# Mutating a minibinder against MobC

The target is the plasmid mobilization relaxosome protein MobC from an unclassified Dysgonomonas.

Target sequence: MTAKDYALLKGKAEKLGMKVTQYAREMTLKGSIKSRFTLEELDLMRKLSGMGNNLNQIAKKANQAGLPNTAMEVIVIMNQFKKLLDDR

Starting binder sequence: MSKIEQIKAKFEKASKKVLKHHKKALKSAAIINEATALIESGLVSKKEEKKLRKEKAKATKRYNKNNDVINAKAAEIAALMNEFIAELKS

This is the structural model for those sequences.
Amino acid sequence: MTAKDYALLKGKAEKLGMKVTQYAREMTLKGSIKSRFTLEELDLMRKLSGMGNNLNQIAKKANQAGLPNTAMEVIVIMNQFKKLLDDR
Amino acid sequence: MSKIEQIKAKFEKASKKVLKHHKKALKSAAIINEATALIESGLVSKKEEKKLRKEKAKATKRYNKNNDVINAKAAEIAALMNEFIAELKS
Repeated sequence: MTAKDYALLKGKAEKLGMKVTQYAREMTLKGSIKSRFTLEELDLMRKLSGMGNNLNQIAKKANQAGLPNTAMEVIVIMNQFKKLLDDR
Repeated sequence: MSKIEQIKAKFEKASKKVLKHHKKALKSAAIINEATALIESGLVSKKEEKKLRKEKAKATKRYNKNNDVINAKAAEIAALMNEFIAELKS
């Protein structure tokens, strides 16, 4: 494995919060099972599910006096989703 | 239009509504905060305090109305996220 290959694996692992050895092992296992989705795609789906849950919690809250940043929470999540949509 | 293009279009429309109503909510919040500060200062007459409380109540209704719209659009955007996940799986 070249130094360039290792740096790429390390960068991908760090983006997912994994050790490089853990990432390499998971990729080997996924290749053997012939999964339809990459680890990056699975991470994207997890992030989207979490963002959707957070938005639903905001939408379910009763309007409460003194909610100074409720709209800002929505806007932050909205901007995160925009970035993911722009990548497709 | 593709499914992804439909999701993007609906998201853009909902996002514009969130930003529009957020600006309106900020205007209302500024009125609420100013009225509250004047009332709590103890420096205004009873007549002016009554007027400020009326204005504060009206601004509070507008603040809540705008946040209701934002929350409804948040639910729409969450549904679009689920549609996007489904499209990635297809």

Every structure here is computed, and every binding outcome is inferred from those structures rather than measured.

## Tyr63 to Trp, Asp68 to Glu, Asn71 to Ser

Q: How is a binder with these mutations expected to compare with the starting design, our incumbent?

A: Binding is likely comparable, so the incumbent stays. Binder Tyr63 hydrogen-bonds to the target's Leu67 backbone, while binder Asn71 bonds to target Asn63 and rests on target Ala59. In the mutant, Trp63 and Glu68 have no stable partners, and Ser71 only grazes the target. The lost bonds appear dispensable.

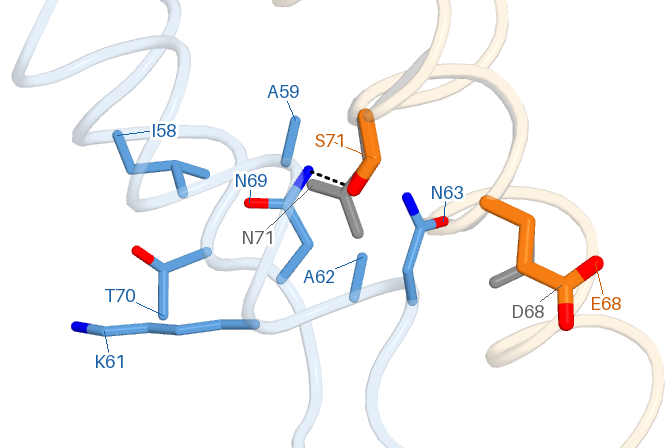
Asn71 to Ser and Asp68 to Glu, with old side chains gray, new ones orange, and target residues including Ala59, Ala62 and Asn63 blue. Dashes in these pictures mark polar contacts in a single prediction; the text follows the consensus of the predictions, so the two can differ.

## Ile77 to Pro, Ala78 to Phe, Phe84 to Lys

Q: Would I regret ordering this mutant?

A: Probably; predicted binding is far worse. The original side chains all lie against target leucines: Ile77 and Ala78 on Leu55, Phe84 on Leu48 and Leu85. The mutant cannot be placed reliably. Proline may disrupt the binder's second helix, phenylalanine may crowd target Gly52, and lysine would bring charge to a greasy surface.

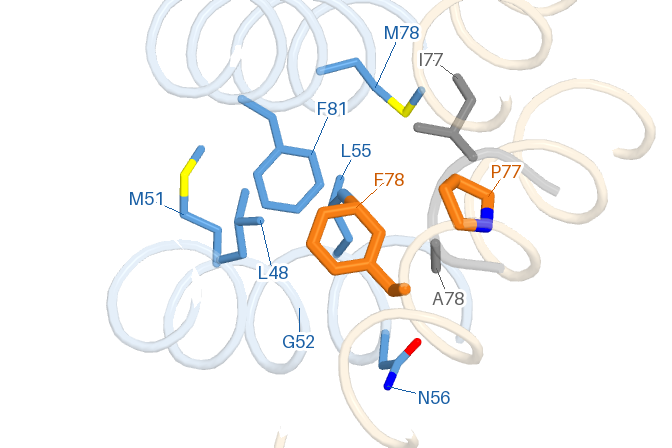
Ala78 to Phe and Ile77 to Pro, with target Gly52, Leu55 and Met78.

## Lys8 to Tyr, Leu88 to Arg, Ser90 to Asp

Q: Is their combined effect on predicted affinity enhancing, neutral or detrimental?

A: Strongly detrimental. Binder Lys8 leans on target Leu85, binder Leu88 covers target Leu44 and Met45, and binder Ser90 has no lasting contact. No dependable arrangement emerges for the mutant. Arginine plausibly suits the nonpolar patch poorly, but losing Lys8 could matter as much.

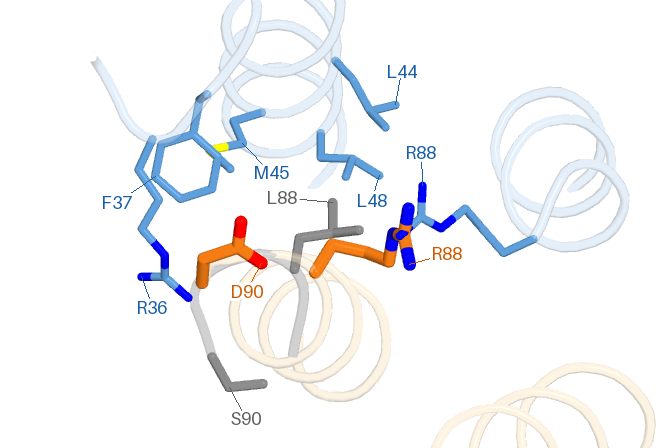
Leu88 to Arg and Ser90 to Asp, overlaid on the incumbent's pose beside target Leu44, Met45 and Arg88.

## Lys89 to Glu, Ser90 to Glu

Q: How does the mutant with Lys89 to Glu and Ser90 to Glu stack up against the incumbent?

A: Roughly level in predicted binding, and it is not adopted. Binder Lys89 contacts target Phe37 and Met45, and its backbone hydrogen-bonds to target Arg36. Glu89 retains only Phe37, while position 90 stays free. This end of the binder seems to tolerate even a charge reversal.

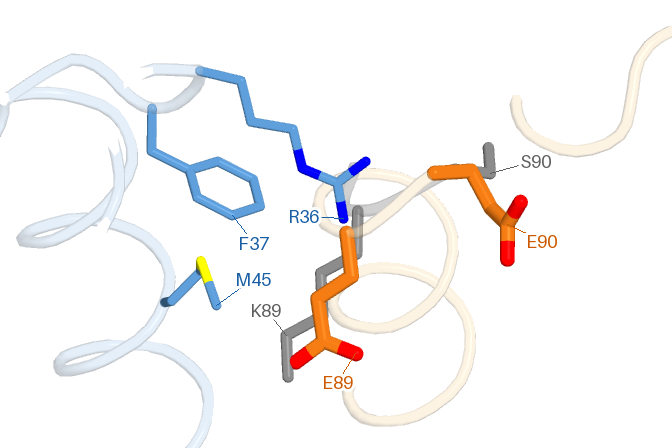
Lys89 to Glu and Ser90 to Glu, with target Arg36, Phe37 and Met45.

## Asn67 to Gln

Q: What binding outcome is expected from Asn67 to Gln?

A: Likely comparable to the incumbent, which remains. Binder Asn67 has no consistent partner, whereas the longer glutamine reaches target Thr70 with a hydrogen bond. That bond may merely replace one to water, leaving little net gain.

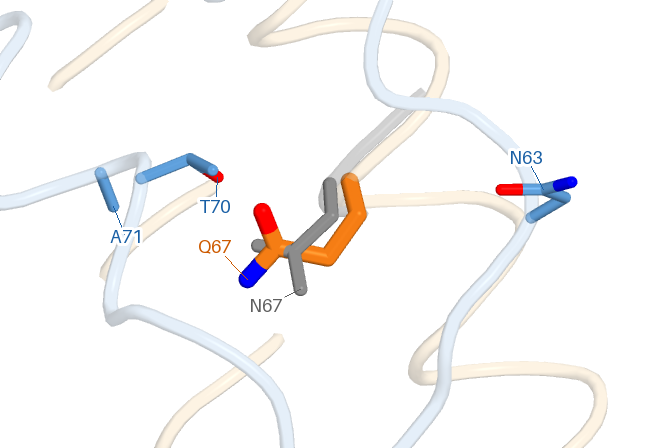
Asn67 to Gln, with target Asn63, Thr70 and Ala71.

## Asn67 to His, Ile77 to Glu, Lys89 to Ile

Q: Is this combination an order I would regret?

A: Probably; modelled binding falls sharply. Binder Ile77 sits against target Leu55 and Met78, where burying a carboxylate should be costly. Positions 67 and 89 have tolerated other changes, making Glu77 the main suspect, though it is not tested alone and the mutant's placement is uncertain.

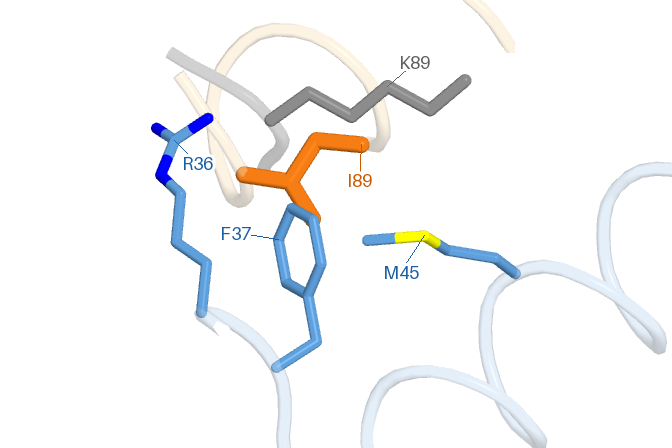
Lys89 to Ile, overlaid on the incumbent's pose beside target Arg36, Phe37 and Met45.

## Ile7 to Phe, Ala74 to Asp

Q: Is Ile7 to Phe with Ala74 to Asp enhancing, neutral or detrimental?

A: Severely detrimental to predicted affinity. Binder Ile7 only brushes target Phe81 and Leu85, while binder Ala74 fits against target Val74. The mutant has no trustworthy bound structure. Aspartate probably puts charge into a close hydrophobic contact, although the bulkier Phe7 could contribute.

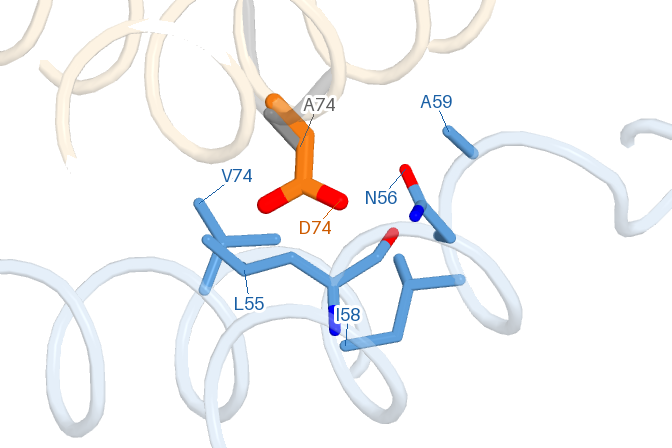
Ala74 to Asp, superimposed on the incumbent's pose with target Leu55, Ile58 and Val74.

## Phe11 to Tyr, Glu12 to Val, Phe84 to Ile

Q: Where does this mutant stand against the incumbent?

A: Behind it in predicted binding. Binder Tyr11 keeps phenylalanine's packing and adds a hydrogen bond to the target's Met78 backbone. Val12 loses a faint contact with target Lys82. Ile84 still meets target Leu48 and Phe81 but no longer reaches Leu85 or Arg88, and this reduced coverage may explain the decline.

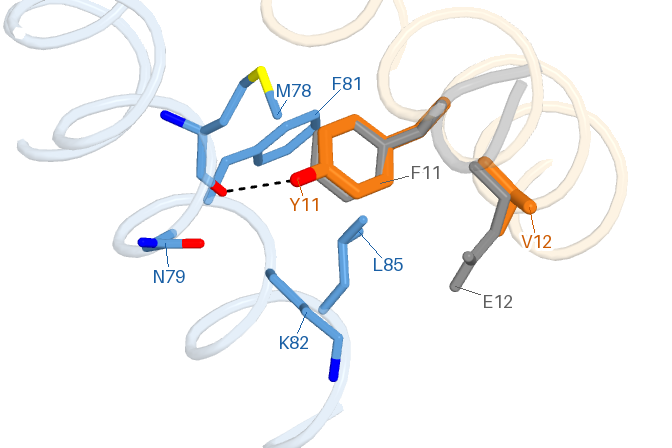
Phe11 to Tyr and Glu12 to Val, with target Met78, Phe81, Lys82 and Leu85.

## Val18 to Phe, Met81 to Asn, Phe84 to Val

Q: What is the expected binding outcome of these mutations?

A: Likely much impaired. Binder Val18 touches target Val74 and Met78, while binder Met81 and Phe84 share target Leu48 and Phe81. The new contacts cannot be assigned with confidence. Crowding at 18, polarity at 81 and lost bulk at 84 are all plausible causes.

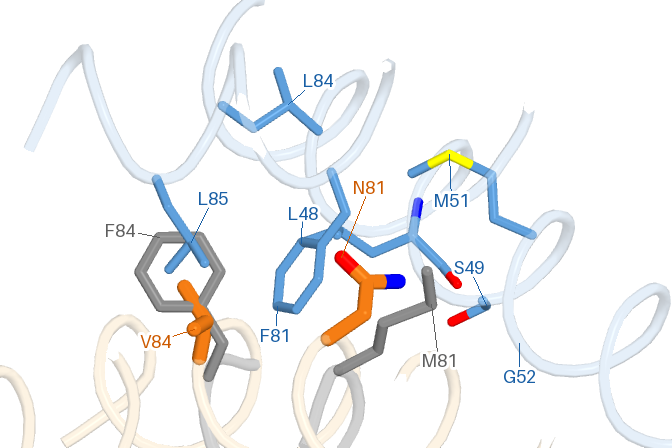
Met81 to Asn and Phe84 to Val, overlaid on the incumbent's pose with target Leu48, Met51 and Phe81.

## Asn71 to Gln, Ala75 to Lys

Q: Would I regret ordering Asn71 to Gln with Ala75 to Lys?

A: Not really; predicted binding is about the same, and the incumbent stays. Binder Gln71 trades a hydrogen bond with target Asn63 for one with the target's Ala59 backbone. Binder Lys75 rests on Ala59, which alanine only skims. These contacts seem to rearrange without net benefit.

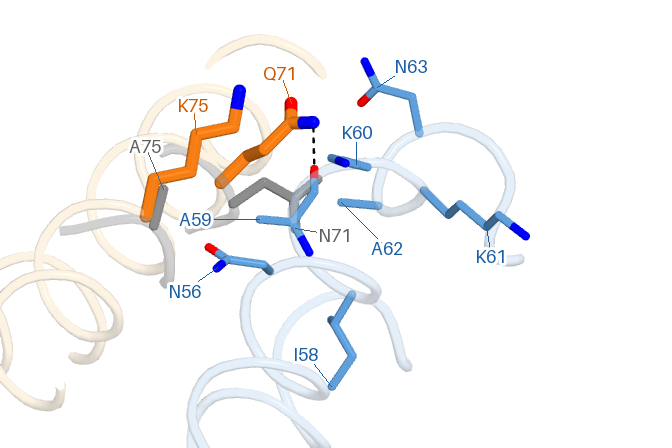
Asn71 to Gln and Ala75 to Lys, with target Asn56, Ala59 and Asn63.

## Val18 to Met, Ala78 to Leu

Q: How should Val18 to Met with Ala78 to Leu be classified?

A: As strongly detrimental to computed affinity. Binder Val18 lies on target Val74 and Met78, and binder Ala78 on target Gly52 and Leu55. Both replacements are hydrophobic, yet no convincing complex results. Size may be the problem, since alanine opposite glycine lets helices approach closely.

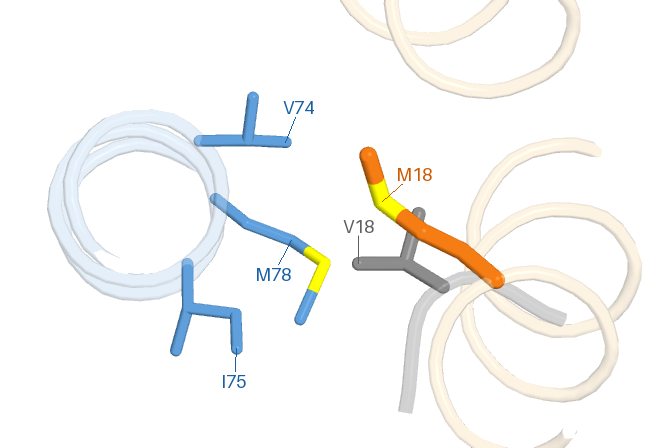
Val18 to Met, superimposed on the incumbent's pose with target Val74, Ile75 and Met78.

## Ile77 to Asn, Phe84 to Met, Ser90 to Gln

Q: How does this mutant stack up on binding?

A: It is predicted to fall far behind the incumbent. Its position on the target is unresolved, but binder Asn77 would offer a polar amide to target Leu55 and Met78. Binder Met84 may also cover target Leu48 and Phe81 less well than a rigid ring does.

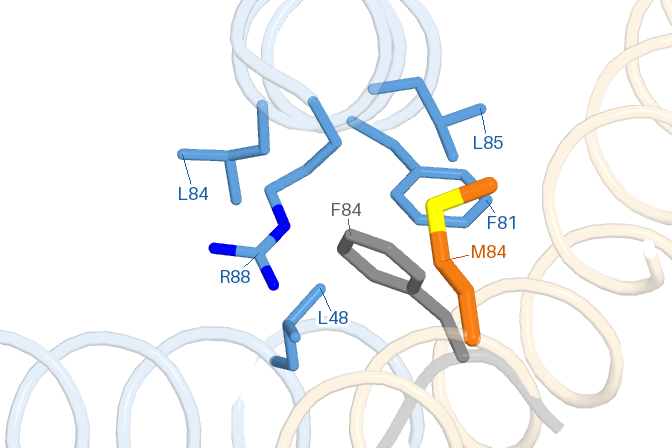
Phe84 to Met, overlaid on the incumbent's pose with target Leu48, Phe81 and Leu85.

## Phe11 to His

Q: What binding outcome is expected from Phe11 to His?

A: Likely improved, and this mutant becomes the incumbent. On the binder's first helix, His11 preserves the packing against target Met78, Phe81, Lys82 and Leu85 and adds a hydrogen bond to the Met78 backbone. Binder Ile7 and Leu80 also settle against target Leu85 and Phe81, respectively. Tyrosine makes a similar bond in an earlier, poorer combination, so histidine's compact fit may matter alongside the bond.

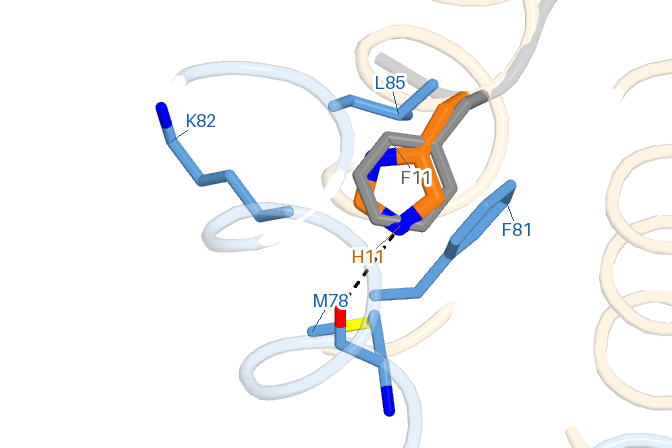
Phe11 to His, with target Met78, Phe81, Lys82 and Leu85.

## Met81 to Lys, Phe84 to Glu

Q: Would I regret ordering Met81 to Lys with Phe84 to Glu?

A: Probably; predicted binding drops steeply. Both original side chains press against target Leu48 and Phe81, and the mutant finds no reliable placement. Lysine and glutamate could pair along the binder helix, but that is unlikely to repay burying them against hydrophobic residues.

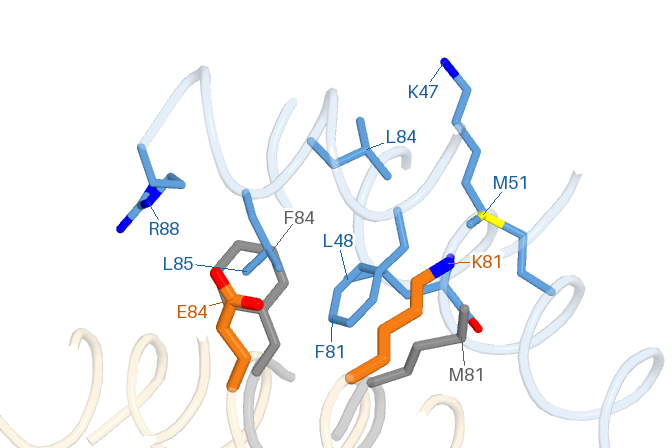
Met81 to Lys and Phe84 to Glu, overlaid on the incumbent's pose with target Leu48, Met51 and Phe81.

## Lys8 to Glu

Q: Is Lys8 to Glu enhancing, neutral or detrimental?

A: Strongly detrimental to predicted affinity. In the incumbent, binder Lys8 lies along target Leu85 and hydrogen-bonds to its backbone. Glutamate cannot donate that bond and may be repelled by target Asp86 and the carbonyls ending that helix. The mutation is isolated, but without a dependable mutant complex the mechanism remains an inference.

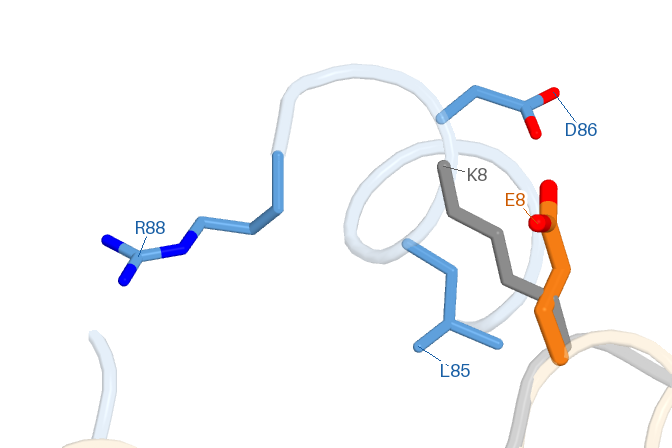
Lys8 to Glu, superimposed on the incumbent's pose with target Leu85, Asp86 and Arg88.

## Tyr63 to His, Asn67 to Gln, Met81 to Ile

Q: How does this mutant compare with the incumbent?

A: Ahead of it in predicted binding, so all three mutations join His11. Binder Ile81 keeps target Leu48, Met51 and Phe81, exchanging Leu55 for Gly52. Binder Gln67 replaces glancing contacts with hydrogen bonds to target Thr70 and the target's Leu67 backbone, while binder position 63 remains marginal. Gln67 alone is neutral in the starting design, which hints at a role for Ile81, but the credit cannot be divided.

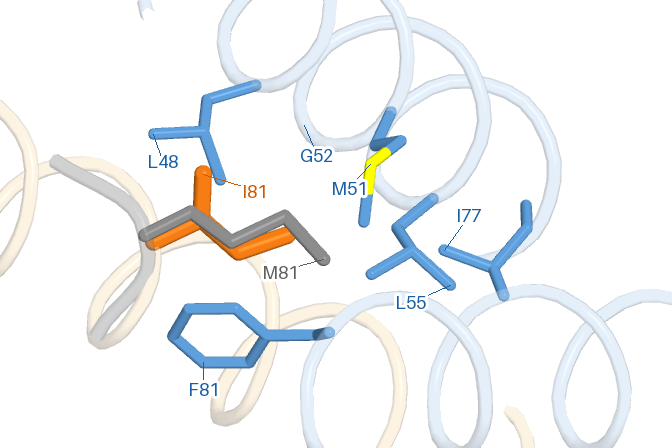
Met81 to Ile, with target Leu48, Met51, Gly52 and Phe81.

## Asn64 to Gln

Q: What is Asn64 to Gln expected to do to binding?

A: Likely very little, and it is not kept. The backbone of binder Asn64 hydrogen-bonds to target Asn63, whereas Gln64 merely grazes target Ala62 and Gly66. Again, a bond to this target loop seems expendable.

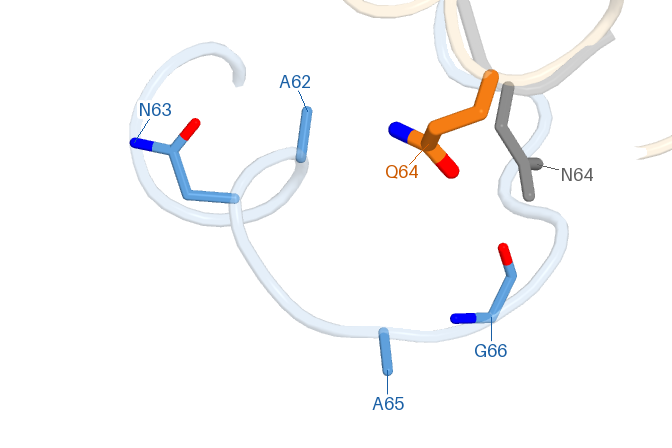
Asn64 to Gln, with target Ala62, Asn63 and Gly66.

## Ala78 to Trp, Lys89 to Val

Q: Would I regret ordering Ala78 to Trp with Lys89 to Val?

A: Probably; modelled binding gets worse. Binder Trp78 retains target Gly52 and Leu55 and reaches Asn56, so a large residue can be accommodated, perhaps with strain. Binder Val89 keeps target Phe37 but loses Met45 and the bond to Arg36. Glu89 loses those without evident cost, so tryptophan is the likelier cause.

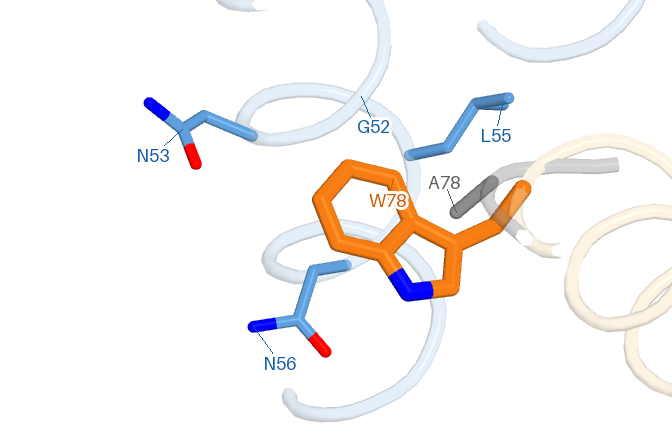
Ala78 to Trp, with target Gly52, Leu55 and Asn56.

## Ser28 to Ala, Ala86 to Glu

Q: Is Ser28 to Ala with Ala86 to Glu enhancing, neutral or detrimental?

A: Enhancing for predicted affinity, and both are carried forward. Neither binder position holds a contact with the target before or after, so contacts do not explain the gain. Alanine might stabilize the first helix, but that is conjecture.

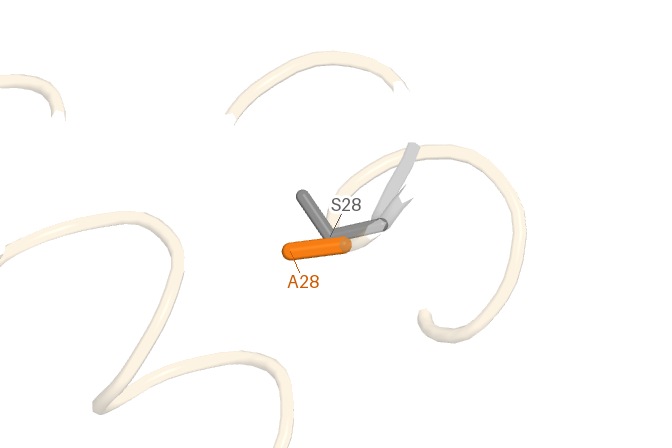
Ser28 to Ala, with no target residue near enough to be drawn.

## What MobC wants from a binder

The best design overall combines Phe11 to His, Ser28 to Ala, Tyr63 to His, Asn67 to Gln, Met81 to Ile and Ala86 to Glu. It is predicted to bind far better than the start, with a confidently modelled interface.

Final binder sequence: MSKIEQIKAKHEKASKKVLKHHKKALKAAAIINEATALIESGLVSKKEEKKLRKEKAKATKRHNKNQDVINAKAAEIAALINEFIEELKS

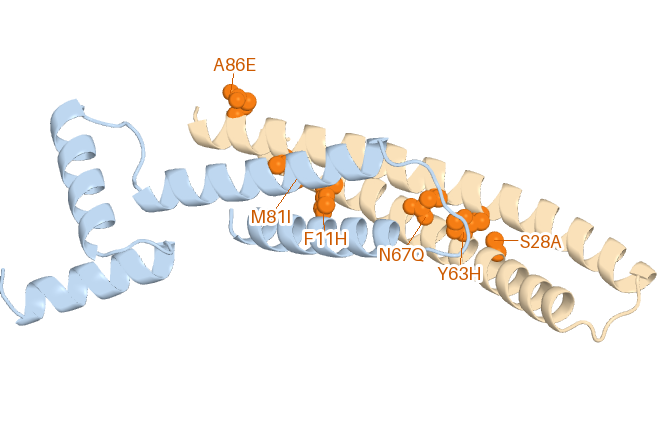
The whole final complex, with the target pale blue, the binder pale orange and side chains that differ from the start as orange spheres.

The predictions favor a hydrophobic stripe on the binder's second helix, facing target Leu44, Leu48, Leu55, Val74, Met78 and Phe81. On the binder, that means small alanines at 74 and 78, aliphatic side chains at 77, 81 and 88, and phenylalanine at 84. Every mutant that puts charge or polarity into this stripe, enlarges Ala78 or replaces Phe84 fares worse, although each carries more than one mutation.

On the first helix, the predictions favor histidine at 11, which both packs and hydrogen-bonds at target Met78, and lysine at 8 beside target Leu85, where glutamate should be avoided. Single mutations support both choices. Binder Val18 is also worth keeping, since larger residues there appear only in much poorer combinations.

Binder positions 63, 64, 67, 68, 71, 75, 89 and 90 look more forgiving. Adding or rearranging hydrogen bonds there usually leaves predicted binding level, so preserving the close hydrophobic fit comes first.